# Antibody Fv mutations against an XRE family transcriptional regulator

Target, an XRE family transcriptional regulator from Selenomonadaceae: MSINIHLLRSCMTYNSLTEEDVRKAIGMDKATFSTRMKDGDFTISQIHKMMRYIPLALEDVCSIFFSDDWGEYK

Starting Fv, numbered sequentially along each chain: VH: QVQLQQWGAGLLKPSETLSLTCGVYGETYTVLPWSWVRQPPGKRLEWIGEIYLFGFTDYHPSLKSRVTISLDMSKNQFSLNLTSVTAADTAVYFCARLVVVPKYSDNPWGQGTLVTVSS VL: DIQMTQSPSFVSASVGDRVTITCRASQGSDAFLAWYQQKPGKAPKLVIYAGKRLESGVPSRFSGSGSGTEFTLTISSLQPEDFATYYCQHDLLSPSFGQGTKLEIK

Folding the sequences together gives this model.
Amino acid sequence: MSINIHLLRSCMTYNSLTEEDVRKAIGMDKATFSTRMKDGDFTISQIHKMMRYIPLALEDVCSIFFSDDWGEYK
Amino acid sequence: QVQLQQWGAGLLKPSETLSLTCGVYGETYTVLPWSWVRQPPGKRLEWIGEIYLFGFTDYHPSLKSRVTISLDMSKNQFSLNLTSVTAADTAVYFCARLVVVPKYSDNPWGQGTLVTVSS
Amino acid sequence: DIQMTQSPSFVSASVGDRVTITCRASQGSDAFLAWYQQKPGKAPKLVIYAGKRLESGVPSRFSGSGSGTEFTLTISSLQPEDFATYYCQHDLLSPSFGQGTKLEIK
């Protein structure tokens, strides 16, 4: 599965966070983070950690991590 | 702005349960977590744990077995329970919202509650 | 677990002095570093967040700088109300506080 990577990166930039900042905040090495950004297979705990630093509303979480293949890619 | 006010009993005997409540005023809900922090006399601040709007909690590993943080959304309150207290738990306890970002720049703290565990 | 170490532990200074307080973290990012002021019997007050951003209502004589694992808080010209204890706080994985720096009047 994929995530809305563009929206996630936009949220990071809006909040003046780099991907490196977020990677460190969730305790993930660089190779693994790169893979998770492509496949979207973050744990629930990791998504909660992201919400702590990127103030994502529940709607943003759904749009980034859970609004996958239904309409955007087909 | 957001204001926090806290209450609860401040004098405990060993083995009792510490119970504190924090009321949130001004701002009803946020995606950011609510935290409990303590400060033993003359020592540094120590984070206890936090609770999110939807009830997810995260606790300091050294306290995890004894701590519970709860949320009452109908009253805009969150609470701290710390079981089996000892003299080492004597501290000033604060509720706070520790996370600060440009969009949510408030950093409210409760007034503090001195909790003393007697011998 | 992020270890936070502040130096100096105490500063004796006069009104009008420039004071610098240093905080070292075992690992870190300036995006997650904050500075708090605490007066006796009071809750801490946020001064700087995200390493260098001034909290609303805090005088411009306060500034933060640093990167990597070493961070500084500077007060350019001390005022009587600035005598307090200052804590750095790093919020990577979980919040962690420094041991504090007490700023006393000379």
């Amino acid at each position: 599965m994929s995530i809305n990577i563009h929206l996630l990166r936009s949220c990071m930039t809006y909040n003046s966070l780099t991907e490196e900042d977020v990677r460190k905040a969730i305790g993930m090495d660089k190779a693994t983070f790169s893979t998770r950004m492509k496949d979207g297979d973050f744990t629930i705990s990791q998504i909660h950690k992201m919400m702590r630093y990127i103030p994502l509303a529940l709607e943003d979480v759904c749009s980034i991590f859970f609004s996958d293949d239904w309409g955007e890619y087909k | 702005q957001v204001q926090l006010q806290q209450w609860g009993a401040g004098l405990l005997k060993p083995s009792e349960t510490l119970s504190l409540t924090c009321g949130v005023y001004g701002e009803t809900y946020t995606v950011l977590p609510w935290s409990w922090v303590r400060q033993p006399p003359g020592k540094r601040l120590e984070w206890i744990g936090e609770i999110y709007l939807f009830g997810f909690t995260d606790y300091h590993p050294s306290l995890k077995s004894r701590v519970t943080i709860s949320l009452d959304m109908s009253k805009n309150q969150f609470s701290l329970n710390l079981t089996s207290v000892t003299a080492a738990d004597t501290a000033v306890y604060f509720c706070a919202r520790l996370v600060v970002v440009p969009k949510y720049s408030d950093n409210p703290w409760g007034q503090g509650t001195l909790v003393t565990v007697s011998s | 677990d992020i270890q936070m170490t502040q130096s100096p532990s105490f500063v004796s200074a006069s009104v009008g002095d420039r004071v610098t307080i240093t905080c070292r973290a075992s690992q870190g990012s300036d995006a997650f570093l904050a500075w708090y002021q605490q007066k006796p019997g009071k809750a801490p007050k946020l001064v700087i967040y995200a390493g260098k951003r001034l909290e609303s209502g805090v005088p411009s004589r306060f500034s933060g700088s640093g990167s990597g694992t070493e961070f500084t808080l500077t007060i350019s010209s001390l005022q009587p109300e600035d005598f307090a204890t200052y804590y750095c706080q790093h919020d990577l994985l979980s919040p962690s506080f420094g041991q504090g720096t007490k700023l006393e009047i000379k």

All structures and binding outcomes here were predicted computationally rather than measured.

## Target His48 and the helix around Asp21

Round 1 tested heavy-chain Y29K+F56Y, which, from what the model said, likely enhanced binding. In CDR-H2, Tyr56 rested against target His48 as phenylalanine had. In CDR-H1, Tyr29 had made no lasting contact, and Lys29 only grazed target Leu56, Ala57 and Leu58. Elsewhere, heavy-chain Val101 reached target Tyr53, and heavy-chain Pro102 reached Ser16 and Leu17. That wider CDR-H3 contact may have helped, though neither mutation could be credited alone. This design became the incumbent.

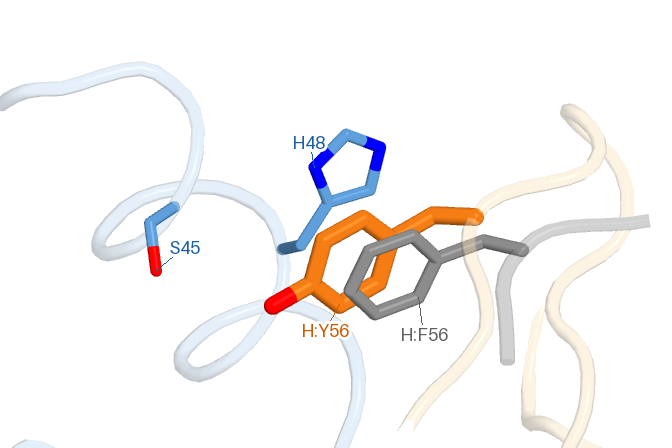
Heavy-chain F56Y beside target Ser45 and His48, with the old side chain gray, the new one orange and target residues blue. These views use one predicted model apiece and draw its polar contacts as dashes; the text goes by what most predictions agree on, which may be fewer bonds.

In round 2, light-chain A31F+F32Y left the predicted hold on the target looser than the incumbent's. In CDR-L1, Phe32 had lain against target Leu17, Asp21, Ala25 and Tyr53. Tyr32 hydrogen-bonded to the Asp21 backbone but gave up Leu17, which the new Phe31 touched instead. Light-chain Ser29 also lost its hydrogen bond to Asp21. The added bulk may have unsettled the loop, and the pair was dropped.

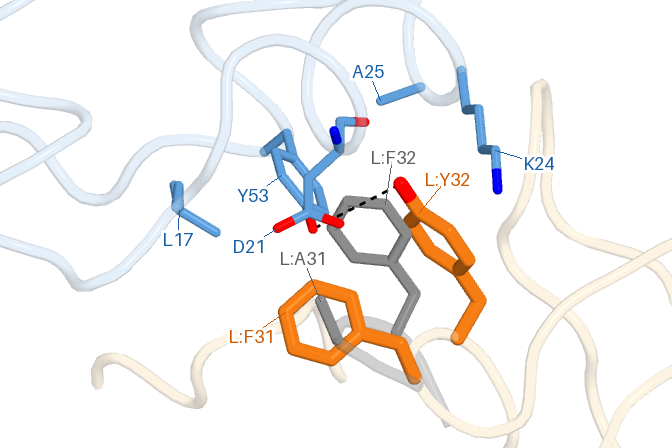
Light-chain A31F+F32Y with target Leu17, Asp21, Lys24, Ala25 and Tyr53.

## CDR-L3 and its neighbours

Carrying heavy-chain T28V + light-chain L92I in round 3, the Fv was predicted to be a stronger binder than the incumbent. Heavy-chain position 28 in CDR-H1 had no steady partner either way, and Ile92 in CDR-L3 met target Lys24 and Ala25 just as leucine had. The contacts did not explain the gain. Both mutations were carried forward.

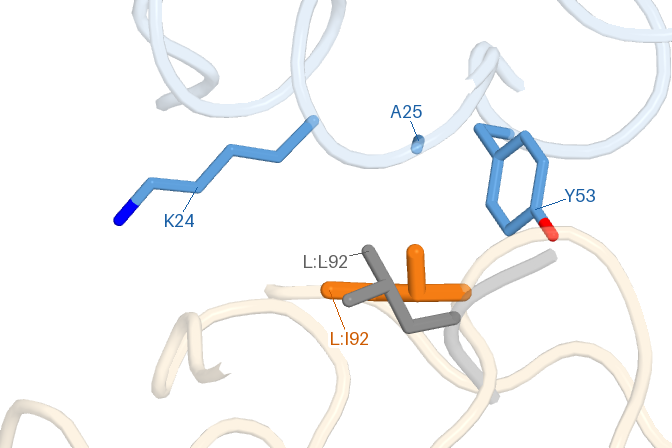
Light-chain L92I with target Lys24, Ala25 and Tyr53.

Round 4 brought heavy-chain Y56L + light-chain L93H, which by the model's account likely had no effect on binding. Leu56 still leaned on target His48, suggesting that an aromatic ring was dispensable there. In CDR-L3, His93 kept the contact with target Ile26 and the backbone hydrogen bond to Tyr53, but lost those to Ala25 and Lys49. The salt bridge from heavy-chain Asp58 to target Lys49 also disappeared. The incumbent stayed.

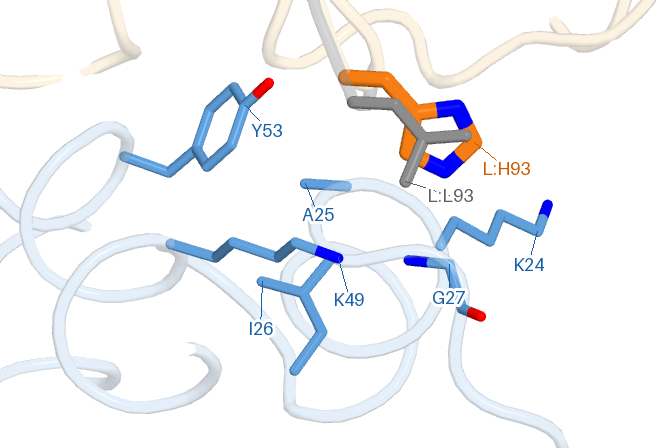
Light-chain L93H with target Ala25, Ile26, Lys49 and Tyr53.

In round 5, light-chain S29G+A31F loosened the modelled hold. Gly29 lacked the hydroxyl that had bonded to target Asp21, and Phe31 found no stable partner where alanine had touched that same aspartate. Light-chain Gly28 lost its backbone bond to target Lys24. Phe31 had now featured in two setbacks, hinting that it fitted CDR-L1 poorly, although it was never tested alone. Neither mutation was kept.

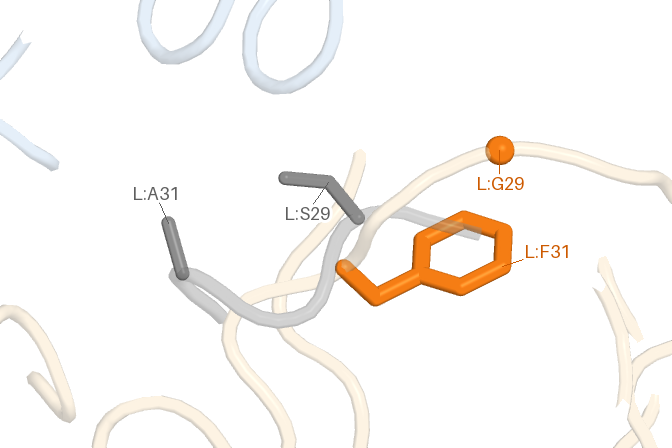
Light-chain S29G+A31F, with the old binder laid onto the new pose and no target residue near enough to draw.

## Around target Lys49, Arg52 and Tyr53

With light-chain D91V+P95Q in round 6, the Fv was expected to bind more weakly than the incumbent. In CDR-L3, Asp91 had formed a salt bridge with target Arg52 and hydrogen-bonded to Tyr53, while Pro95 had pressed against Arg52. Both replacements merely brushed the arginine. Valine offers neither a charge nor a side-chain hydrogen bond, a plausible reason for the decline. The pair was discarded.

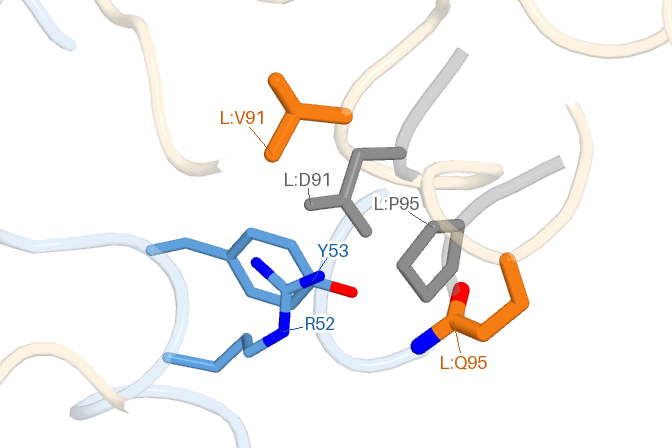
Light-chain D91V+P95Q with target Arg52 and Tyr53.

Round 7 tested heavy-chain D58K + light-chain L93V, which the model said likely diminished binding greatly. The charge reversal in CDR-H2 removed the salt bridge to target Lys49. The shorter Val93 lost target Ile26 and the backbone bond to Lys49. Since the bridge had vanished harmlessly in round 4, repulsion between the lysines or the lost Ile26 contact seemed likelier causes. The incumbent stood.

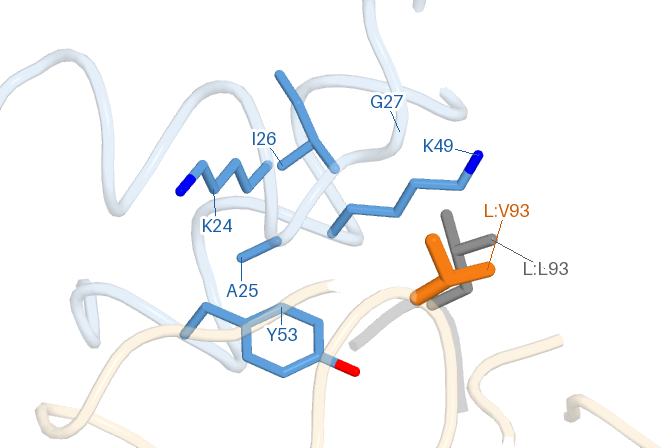
Light-chain L93V with target Ala25, Ile26, Lys49 and Tyr53.

In round 8, heavy-chain D58S + light-chain F32L left the computed hold looser. Neutral Ser58 no longer engaged target Lys49. Leu32 retained target Ala25 and Tyr53 but missed Leu17 and Asp21, perhaps because spanning that patch took a broad ring. The two effects could not be separated, and both mutations were set aside.

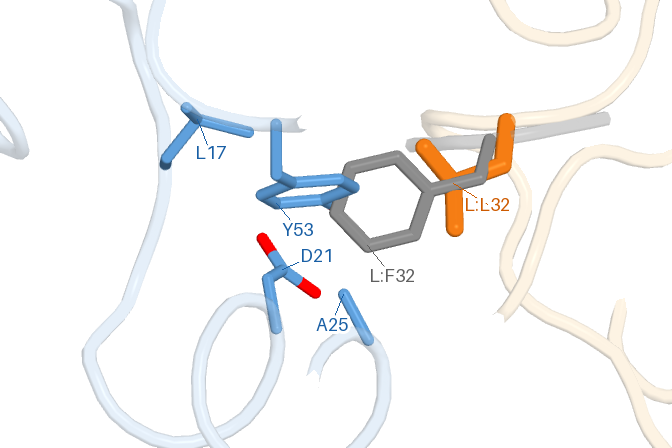
Light-chain F32L with target Leu17, Asp21, Ala25 and Tyr53.

Carrying light-chain A31H+I92M in round 9, the modelled Fv was probably no different a binder from the incumbent. His31 preserved the contact with target Asp21, and Met92 those with Lys24 and Ala25, so position 31 could accept something larger than alanine. Light-chain Ser29 lost its bond to Asp21, while heavy-chain Tyr56 gained one to target Ser45, possibly in compensation. The incumbent was retained.

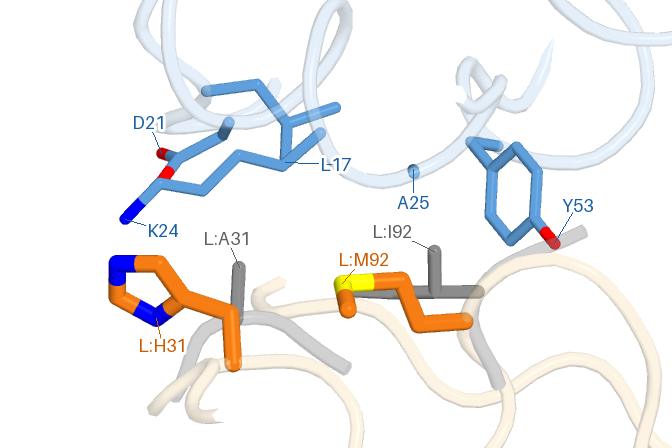
Light-chain A31H+I92M with target Leu17, Asp21, Lys24, Ala25 and Tyr53.

## The heavy-chain loops, from target His48 to Val61

Round 10 introduced heavy-chain Y52N+V101T, which, from what the model said, likely enhanced binding by a large margin. In CDR-H2, bulky Tyr52 had lain against target His48 and Arg52, whereas compact Asn52 hydrogen-bonded to His48. Nearby heavy-chain Phe54 gained contact with target His48, Met51 and Val61. In CDR-H3, Thr101 met target Pro55 as valine had. Removing the tyrosine ring may have let Phe54 settle onto hydrophobic surface, although the mutations were not tested apart. This became the incumbent.

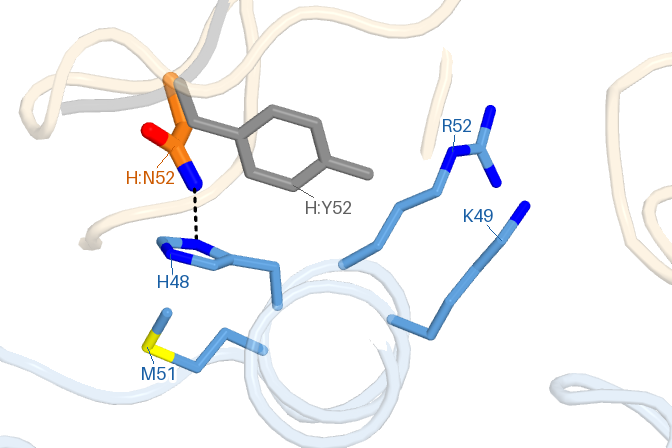
Heavy-chain Y52N with target His48, Lys49, Met51 and Arg52.

In round 11, heavy-chain V31K+F54Y left the predicted hold far looser. In CDR-H1, Val31 had nestled among target Met51, Leu56, Leu58 and Val61, bonding backbone to backbone with Leu56. Lys31 touched only Ala57. Tyr54 hydrogen-bonded to the target backbone at Leu56 and Leu58 but surrendered its nonpolar contact with Leu58 and Val61. Added charge and polarity probably suited this hydrophobic patch badly, and the pair was rejected.

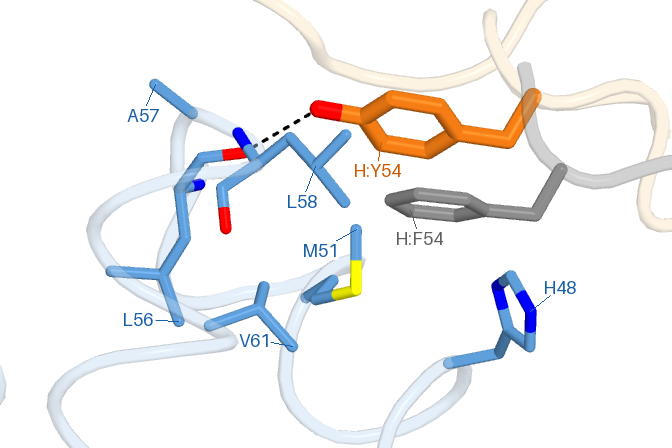
Heavy-chain F54Y with target His48, Met51, Leu56, Ala57, Leu58 and Val61.

With heavy-chain E50Q+V99S in round 12, the Fv was predicted to bind about as well as the incumbent. In CDR-H2, Gln50 stayed against target Arg52 without glutamate's salt bridge. In CDR-H3, Ser99 traded valine's contact with Arg52 for a hydrogen bond to its backbone. Heavy-chain Asp58 switched its salt bridge from target Lys49 to Arg52, which may have covered for the missing charge. Neither mutation was adopted.

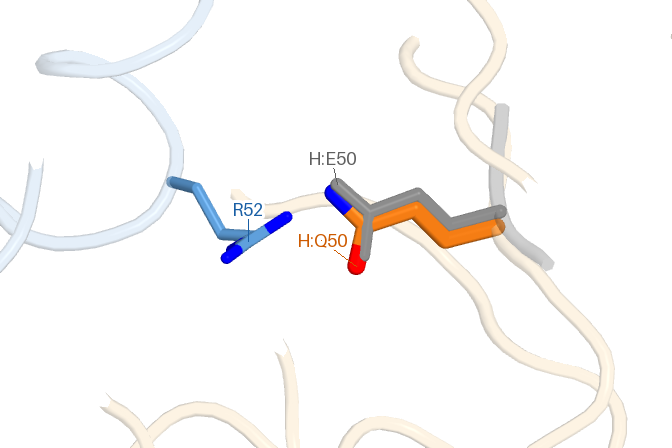
Heavy-chain E50Q with target Arg52.

In round 13, heavy-chain V31M + light-chain F32L loosened the modelled hold. Met31 kept the backbone bond to target Leu56 but no longer fitted against Met51 or Leu56. Leu32 again lost target Leu17 and Asp21. Both replacements were hydrophobic, suggesting that shape mattered too, at one site or both. The incumbent remained.

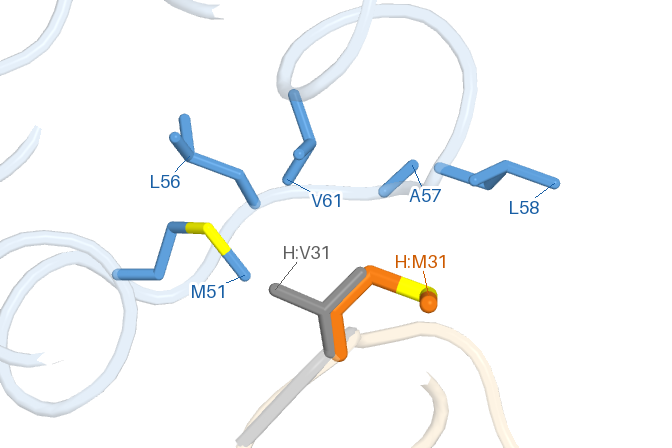
Heavy-chain V31M with target Met51, Leu56, Ala57, Leu58 and Val61.

Round 14 tested heavy-chain L53R+T101L, which according to the model likely left binding unchanged. Position 53 in CDR-H2 only skimmed target Leu58 as either residue, which may explain why a charge was tolerated. Leu101 kept target Pro55 and added Tyr53, while heavy-chain Val31 and Phe54 lost Leu58 and Val61, respectively. The pair was not carried forward.

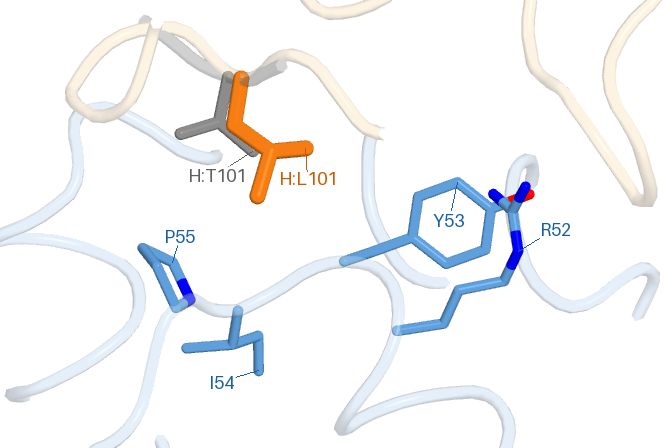
Heavy-chain T101L with target Arg52, Tyr53, Ile54 and Pro55.

Carrying heavy-chain V31Y + light-chain I92G in round 15, the Fv was computed to be a weaker binder than the incumbent. Tyr31 covered the same hydrophobic residues as valine and hydrogen-bonded to the target backbone at Met51, Ile54 and Leu56, but heavy-chain Phe54 lost Val61. Gly92 gave up isoleucine's close contact with target Lys24 and Ala25. Crowding at one site or a gap at the other could have been responsible, and both mutations were dropped.

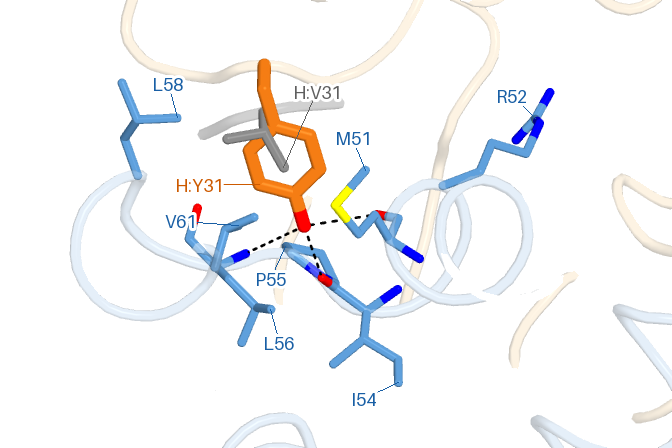
Heavy-chain V31Y with target Met51, Ile54, Leu56, Leu58 and Val61.

## The whole interface

The best design came from round 10 and was predicted to bind far better than the start, with a confidently modelled interface. It carried heavy-chain T28V+Y29K+Y52N+F56Y+V101T and light-chain L92I.

Final Fv: VH: QVQLQQWGAGLLKPSETLSLTCGVYGEVKTVLPWSWVRQPPGKRLEWIGEINLFGYTDYHPSLKSRVTISLDMSKNQFSLNLTSVTAADTAVYFCARLVVTPKYSDNPWGQGTLVTVSS VL: DIQMTQSPSFVSASVGDRVTITCRASQGSDAFLAWYQQKPGKAPKLVIYAGKRLESGVPSRFSGSGSGTEFTLTISSLQPEDFATYYCQHDILSPSFGQGTKLEIK

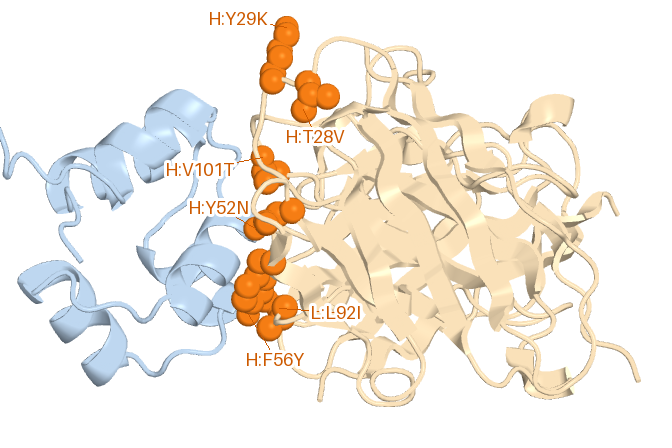
The final complex, with the target pale blue, the binder pale orange and side chains that differ from the start as orange spheres.

On the heavy chain, the predictions favored compact, nonpolar Val31 and aromatic Phe54 against the target patch around Met51, Leu58 and Val61, with small, polar Asn52 bonding to His48. Around target Lys49 and Arg52 they favored acidic partners, namely heavy-chain Asp58 and light-chain Asp91, while the charge on heavy-chain Glu50 appeared replaceable. Elsewhere on the light chain, they favored Phe32 spanning target Leu17, Asp21, Ala25 and Tyr53, a substantial nonpolar side chain at 92, and a residue at 93 long enough to reach target Ile26. Heavy-chain positions 53, 56 and 101 tolerated alternatives.

Because mutations always came in pairs, the cautions remained inferences. The predictions disfavored designs with lysine or larger side chains at heavy-chain 31, tyrosine at 54, or lysine or serine at 58. On the light chain, they disfavored phenylalanine at 31, glycine at 29 or 92, valine at 93, and the tested replacements of Phe32, Asp91 and Pro95.